The target is iron-regulated protein A (irpA) from Synechococcus elongatus.

Target sequence: LITNQTIQGFVDQVVVPSYVSVAAGATQLEQALQTYQQAPTAANLEAARQAWRVARDRWEQTECFAFGPADSEGFDGAMDTWPIDRQGLKTAAAQPVEQREDSRKGFHAIEELLFAATEPTLSDRQHLVILATDLTKQAQGLVTRWQQASDQPAYRSVLLSAGSTDSAYPTLNAAGTEIVQGLVDSLSEVASEKIGGPLETQEPDRFESFVSRNTLSDLRNNWTGAWNVYRGQRSDGVAAGSLQQRLQQQHPVIAQQLDQQFATARQALWAIPEPIETNLASPRGKVAVLTAQTAIAAVSDTLERQVLPLVQ

Starting nanobody, numbered sequentially rather than by an antibody scheme: EVQLVESGGGLVQPGGSLRLSCAASGRTFSSYAMGWFRQAPGQEREFVALISRSGGSTYYSDSAKGRFTISRDNAKNTVYLQMNSLKPEDTGVYFCAASPYWKGTYTPSQYDYWGQGTQVTVSS

Modelled complex:
Amino acid sequence: LITNQTIQGFVDQVVVPSYVSVAAGATQLEQALQTYQQAPTAANLEAARQAWRVARDRWEQTECFAFGPADSEGFDGAMDTWPIDRQGLKTAAAQPVEQREDSRKGFHAIEELLFAATEPTLSDRQHLVILATDLTKQAQGLVTRWQQASDQPAYRSVLLSAGSTDSAYPTLNAAGTEIVQGLVDSLSEVASEKIGGPLETQEPDRFESFVSRNTLSDLRNNWTGAWNVYRGQRSDGVAAGSLQQRLQQQHPVIAQQLDQQFATARQALWAIPEPIETNLASPRGKVAVLTAQTAIAAVSDTLERQVLPLVQ
Amino acid sequence: EVQLVESGGGLVQPGGSLRLSCAASGRTFSSYAMGWFRQAPGQEREFVALISRSGGSTYYSDSAKGRFTISRDNAKNTVYLQMNSLKPEDTGVYFCAASPYWKGTYTPSQYDYWGQGTQVTVSS
């Protein structure tokens, strides 16, 4: 099922371009916050808030391949720890960002200062630039870890050398297992925890991006990231050698089921009324959220039960 | 797949009580929301009660609210329906069902797995 073309496409058409896109978004957010600090107008605040949403969108499309340096080298923690330490965040303004706990920096620390009040204070605006500069550094560092060797090989090279003694992936199927497991874990987490937690407790502030009302966008981007990995590219169509194409060729019944399940999950996610945080309480909103939860779980279940055995 | 087996049905006088049990086997029980439905002769299956996969949320039909209590024990792979103050209109076959939806709806078609049912008869 998994070929060298499959792995190369995953890395070069999906993973690396996604992280480059995140770094570009983080840079744009940093620039928007610098402008807002210098000229604190309503227009510049809105531009900074929109830049945060764009950077967040790009980051959320990377969830299903966080198994590499993003996880093991602390980039995910530095960029995306939630919940944050709100009390500590205020006192942390004097602390150098590189010395801070992960709960006092990253996307959600920026989110708190940028969205929680109608307008950030002067101190908040100064702090936001510090946080965004660090976010940009982390996002750029993650790109470097995938593309460039240092005292460790570039992670691109680790994956592309699957089947050699120099790789953490002793076979092509070992790399394939990691890719498919990433899809399973990301989509299962969306269904069981990201949606399931707030739905079970009926507590909207358990949605990860409650402060900005951005959670539904996060979930839609998690789906998009998984879809891009499955298709082997970020643009429309099906990449040659992709997981989708290989399944269509070798296991067409599974591929047809999975293609339909991805489409059903997309339709259900996009049918949830915005914002998910306020619509959870209504009977209509609860039904829409439950429908999406079930549809996403079905994708993860098919990947785990029917695709994962094919790469093991 | 999940296999579901109901028990605890029987004949009872109006005002009485019954406790239904539904034992699950197969896949992980804690991955599913569980529901109880009932069916009188010649009628569609009707929603009675629903419990989330963790047990933290419960929902009841208007006819069950205040009289019935759904609960689950994930360690024993069992869901229960405690039925108090039973009335003749509660008579029917009671089915346990499992849904991948955390809450499900009152719509039977959204449930993937069903038990064979247990008879409850309320008559003087």

Every structure and binding outcome described here is a computational prediction, not a measurement.

## Round 1: Pro100Arg and Thr105Tyr

Pro100Arg and Thr105Tyr, both in the nanobody's CDR3 loop, are together predicted to be neutral. They add a positive charge and an aromatic ring, but neither this variant nor the starting design docks convincingly. The starting design remains the reference, the running best on which each round builds.

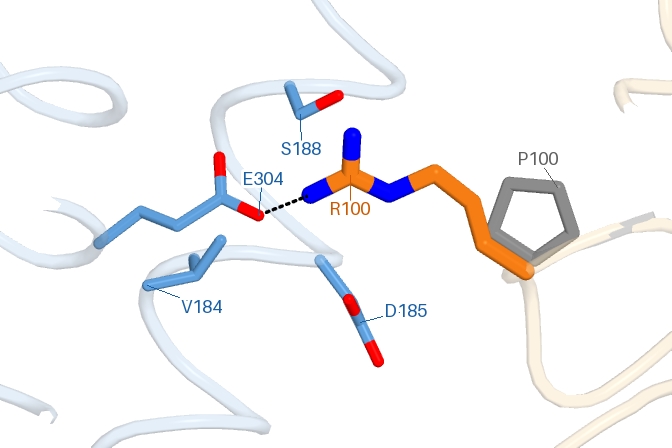
Pro100Arg near target Asp185 and Glu304, with the old binder laid onto the new pose, the old side chain gray, the new one orange and target residues blue. Throughout, dashed lines are the polar contacts of just the one model drawn; the description keeps to bonds found in a majority of the models.

## Round 2: Trp102Tyr

Trp102Tyr in CDR3 ranks just as poorly as the reference and is dropped. Tyrosine is the smaller, more polar aromatic, but without a reliable placement on the target there are no contacts to compare.

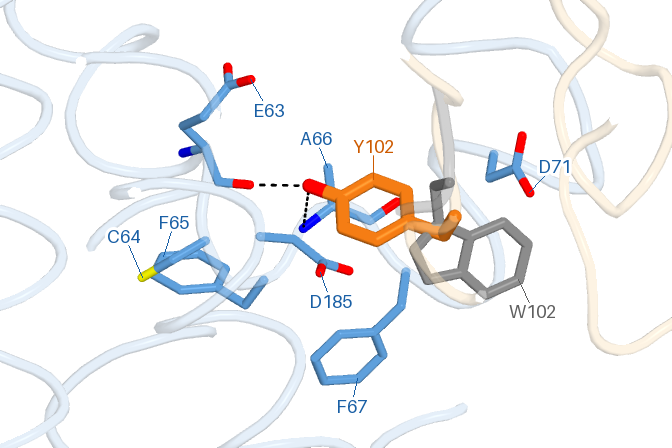
Trp102Tyr near target Cys64, Ala66 and Phe67, with the old binder overlaid on the new pose.

## Round 3: Ser54His and Trp102Tyr

Pairing Ser54His in CDR2 with Trp102Tyr leaves computed binding equally weak. The nanobody's position stays uncertain with the bulkier histidine, and neither mutation is kept.

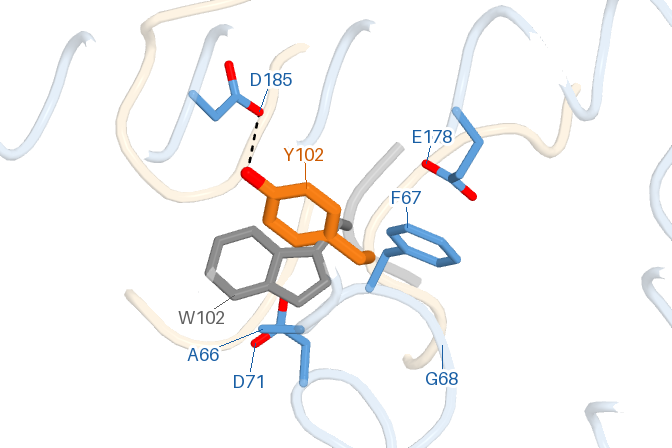
Trp102Tyr near target Phe67, Asp71 and Glu178, with the old binder overlaid on the new pose.

## Round 4: Pro100Arg, Gly104Tyr and Gln110Ser

The CDR3 mutations Pro100Arg, Gly104Tyr and Gln110Ser rank as poorly as the start, but this variant does become the new reference. Replacing a proline and a glycine can change which shapes a loop adopts, though no dependable binding mode emerges here.

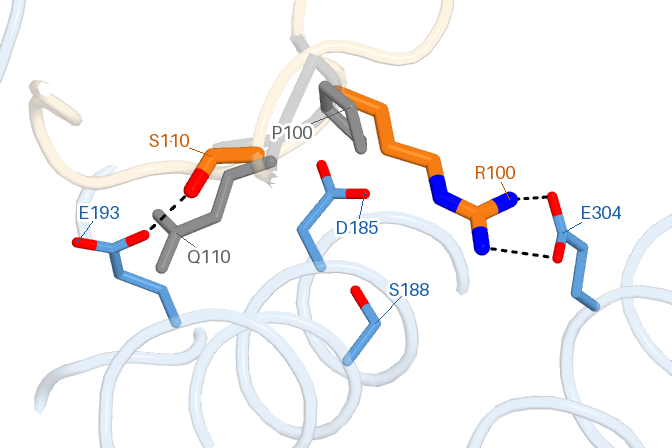
Pro100Arg and Gln110Ser near target Asp185, Glu193 and Glu304, with the old binder overlaid on the new pose.

## Round 5: Thr107Tyr

Thr107Tyr in CDR3 is predicted to be neutral. The ring offers more packing surface than threonine, yet the docking remains unresolved and the reference stands.

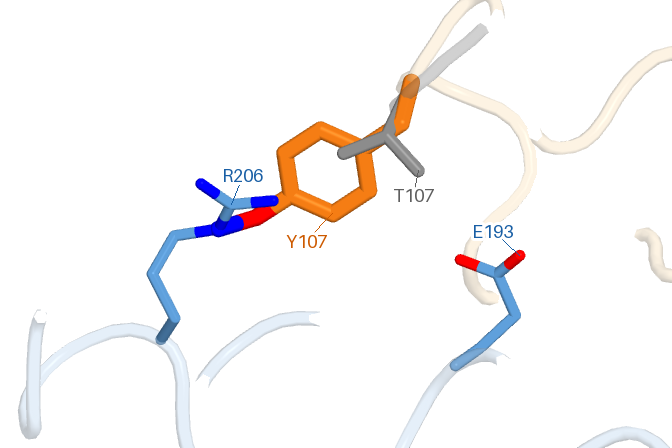
Thr107Tyr with target Glu193 and Arg206.

## Round 6: Ser110His

With Ser110His, predicted affinity stays as low as before, so serine is retained. Neither side chain at this CDR3 position gives a complex definite enough to interpret.

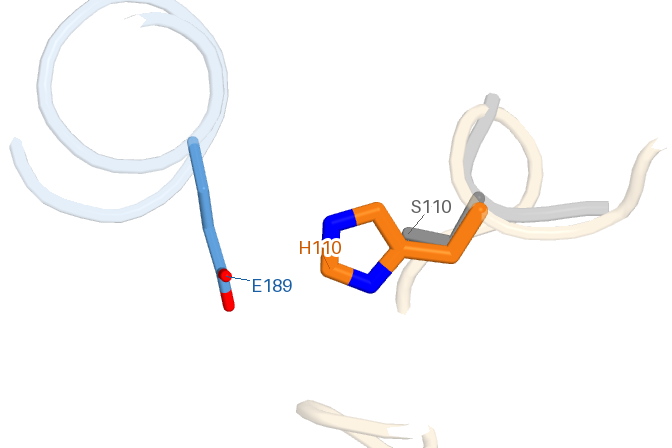
Ser110His near target Glu189, with the old binder overlaid on the new pose.

## Round 7: Trp102Tyr and Thr107Tyr

When Trp102Tyr and Thr107Tyr are combined, computed binding goes up, and both enter the reference. The nanobody now has a credible pose. Its Tyr102 lies against the hydrophobic target residues Ala66 and Phe67, while its Tyr107 meets target Trp82 and Arg206, whose flat groups suit an aromatic partner.

Only Trp102Tyr separates this design from the round 5 variant, so it matters in this setting. Whether it needs Tyr107 is unclear, because its solo test preceded the round 4 mutations.

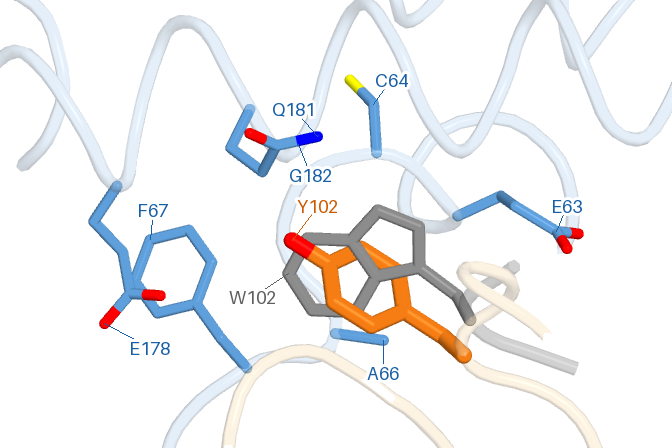
Trp102Tyr with target Cys64, Ala66, Phe67 and Gly182.

## Round 8: Thr105Tyr

Thr105Tyr is predicted to be deleterious and is not kept. The CDR3 threonine has no consistent contact with the target, and with tyrosine the whole pose becomes uncertain. The loop as it stands may be unable to accommodate the ring.

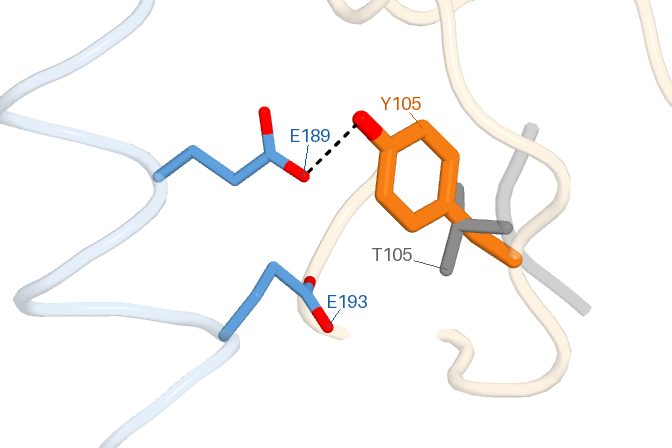
Thr105Tyr with target Glu189 and Glu193.

## Round 9: Thr105Tyr and Tyr106Pro

Thr105Tyr together with Tyr106Pro ranks far higher and becomes the reference. Where threonine had no lasting partner, the binder's Tyr105 rests against target Trp82, Glu189 and Glu193 and hydrogen-bonds to Glu189. Next door, Pro106 preserves the old tyrosine's contact with target Pro83.

Proline is the only difference from round 8. By restricting the backbone or removing bulk, it may let Tyr105 reach the target. It is not tested without Tyr105, so its effect alone is unknown.

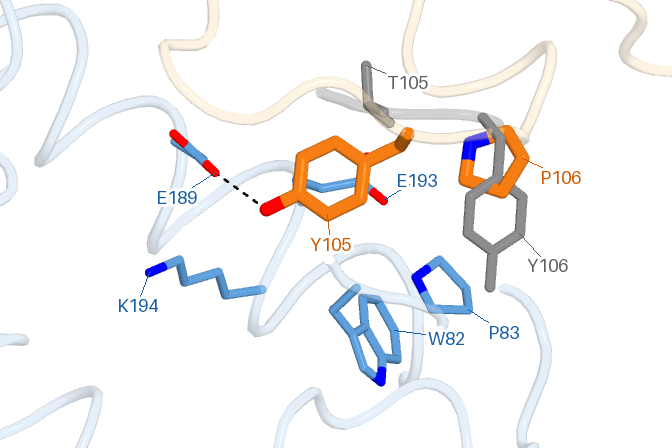
Thr105Tyr and Tyr106Pro with target Trp82, Pro83, Glu189 and Glu193.

## Round 10: Ser54Tyr and Tyr59Asp

Predicted affinity is lower with Ser54Tyr and Tyr59Asp in CDR2, and the reference is unchanged. The binder's Ser54 side chain hydrogen-bonds to target Asp71 and the backbone of Ser72. Tyrosine keeps a bond from its own backbone to Asp71, but trades the side-chain bonds for broader packing, including target Phe67, and a hydrogen bond to target Glu178.

The binder's Tyr59 sits against target Thr81, Pro83 and Ser103 and hydrogen-bonds to the Pro83 backbone. The shorter aspartate loses all of this. That is a plausible cause of the drop, though the mutations cannot be separated.

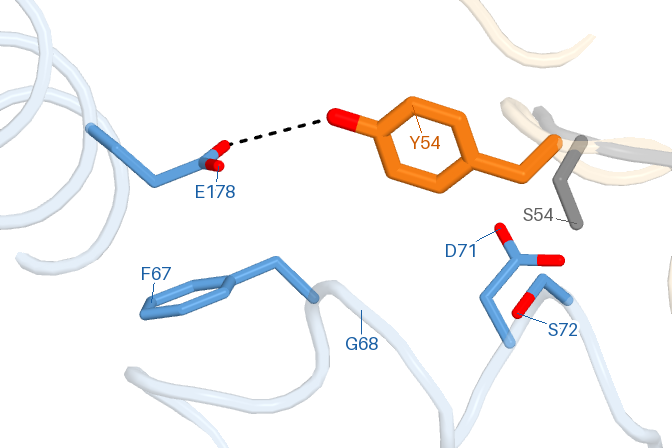
Ser54Tyr with target Phe67, Asp71, Ser72 and Glu178.

## Round 11: Lys103Tyr

Lys103Tyr in CDR3 is predicted to destabilize the complex severely, so lysine stays. It forms salt bridges with target Asp80 and Glu208 and hydrogen-bonds to the Asp80 backbone. Tyrosine only leans against target Glu189 and Glu193, and the binder's nearby Tyr101 shifts partners. Packing seems a poor substitute for positive charge among these acidic residues.

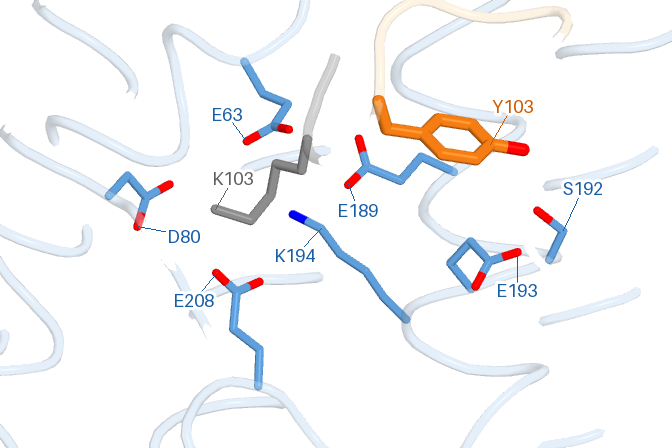
Lys103Tyr with target Asp80, Glu189, Glu193 and Glu208.

## Round 12: Ser31Trp, Tyr101Gly and Ser109Ala

Ser31Trp in CDR1, with Tyr101Gly and Ser109Ala in CDR3, ranks slightly higher, and all three are carried forward. The large Trp31 reaches target Thr177 and Gln181, where serine had no stable contact. Gly101 gives up tyrosine's packing against target Glu189 and Glu193 and merely grazes Asp185. Binder position 109 is marginal either way.

Elsewhere, the binder's Arg53 switches its salt bridge from target Asp185 to Glu178. Its Lys103 gains a bridge to target Asp76 but loses the bond to the Asp80 backbone. The small net gain cannot be assigned to any one mutation.

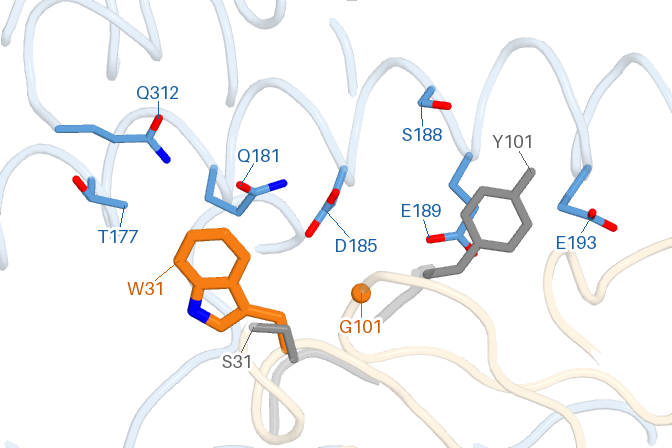
Tyr101Gly and Ser31Trp with target Thr177, Gln181, Asp185 and Glu189.

## Round 13: Thr58Lys

Computed binding is essentially unchanged by Thr58Lys in CDR2, and the reference holds. Both side chains only brush target Asp102, and the added charge forms no salt bridge.

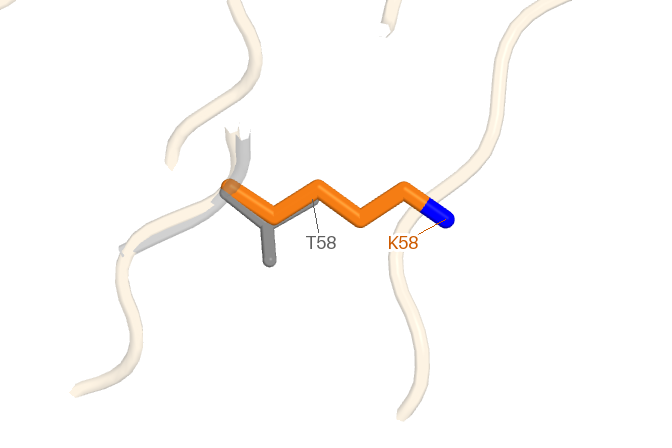
Thr58Lys, with no target residue near enough to be drawn.

## Round 14: Thr58Lys and Ser99Lys

Thr58Lys plus Ser99Lys is predicted to be beneficial, and both join the reference. In CDR3, Lys99 forms a salt bridge with target Glu189, whereas the short serine had no regular partner. Lys58 makes no persistent contact and was neutral alone, so the gain points to Lys99. Added positive charge appears to help when it reaches a specific carboxylate.

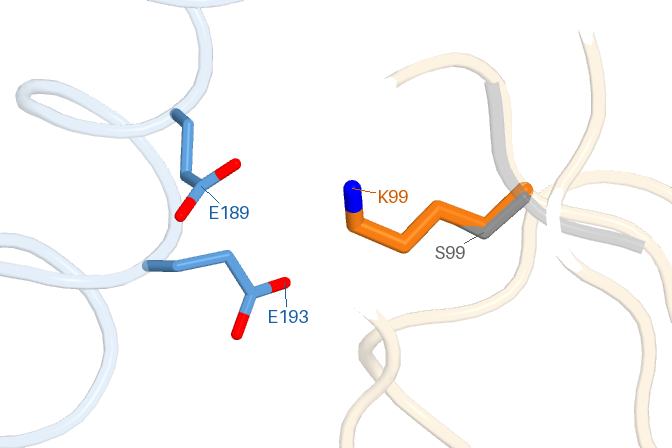
Ser99Lys with target Glu189 and Glu193.

## Round 15: Arg27Phe, Lys58Thr and Tyr59Asp

With Arg27Phe in CDR1 and Lys58Thr and Tyr59Asp in CDR2, computed binding goes down, and none is kept. Binder positions 27 and 58 have no firm target contact before or after. Asp59 loses tyrosine's packing and its hydrogen bond to the target's Pro83 backbone, retaining only a glancing touch on Ser103. As in round 10, losing Tyr59 is the likely cause, although it is not isolated.

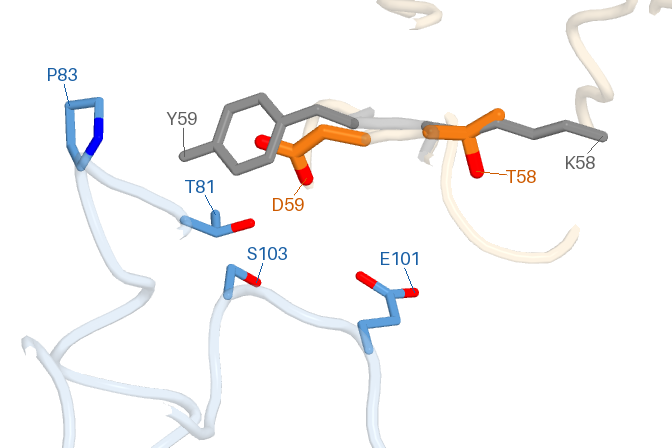
Tyr59Asp and Lys58Thr with target Thr81, Pro83, Glu101 and Ser103.

## What the predictions favor

The best design overall comes from round 14. It ranks far higher than the start and has a confidently predicted interface.

Final sequence: EVQLVESGGGLVQPGGSLRLSCAASGRTFSWYAMGWFRQAPGQEREFVALISRSGGSKYYSDSAKGRFTISRDNAKNTVYLQMNSLKPEDTGVYFCAAKRGYKYYPYPASYDYWGQGTQVTVSS

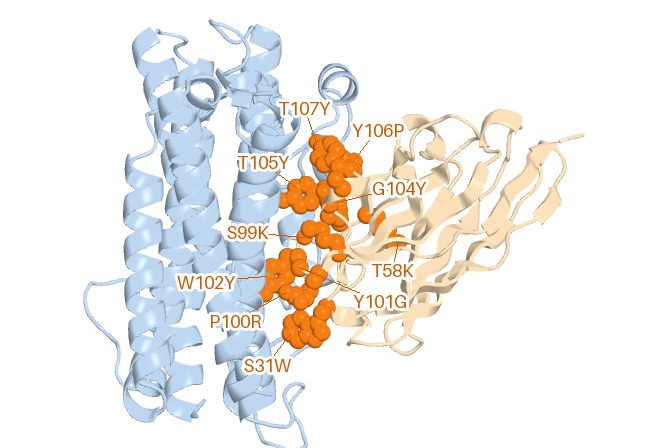
The whole final complex, with the target pale blue, the binder pale orange and side chains that differ from the start as orange spheres.

This face of irpA is acidic, and the predictions favor long, positive side chains that reach its carboxylates. In the binder's CDR3, Lys99 pairs with target Glu189, Arg100 with target Asp185 and Glu304, and Lys103 with target Asp76 and Asp80. Beyond that loop, binder Arg53 pairs with target Glu178, and framework Lys65 with target Asp85 and Glu101.

The binder's aromatics supply much of the modelled packing. Tyr102 covers the target patch around Ala66 and Phe67, Tyr107 meets target Arg206, and Trp31 lies along the target helix at Thr177 and Gln181. Tyr105 fits against target Trp82 and Glu189 when proline follows it. Hydroxyl-bearing residues add hydrogen bonds: binder Ser52 and Ser54 to target Asp71, Ser110 to target Glu193, and Tyr59 to the target's Pro83 backbone.

The predictions argue against trading the binder's Lys103 for an aromatic, introducing Tyr105 without Pro106 and, less certainly, replacing Tyr59 with aspartate. Extra positive charge that finds no partner, as at binder position 58, is expected to add little.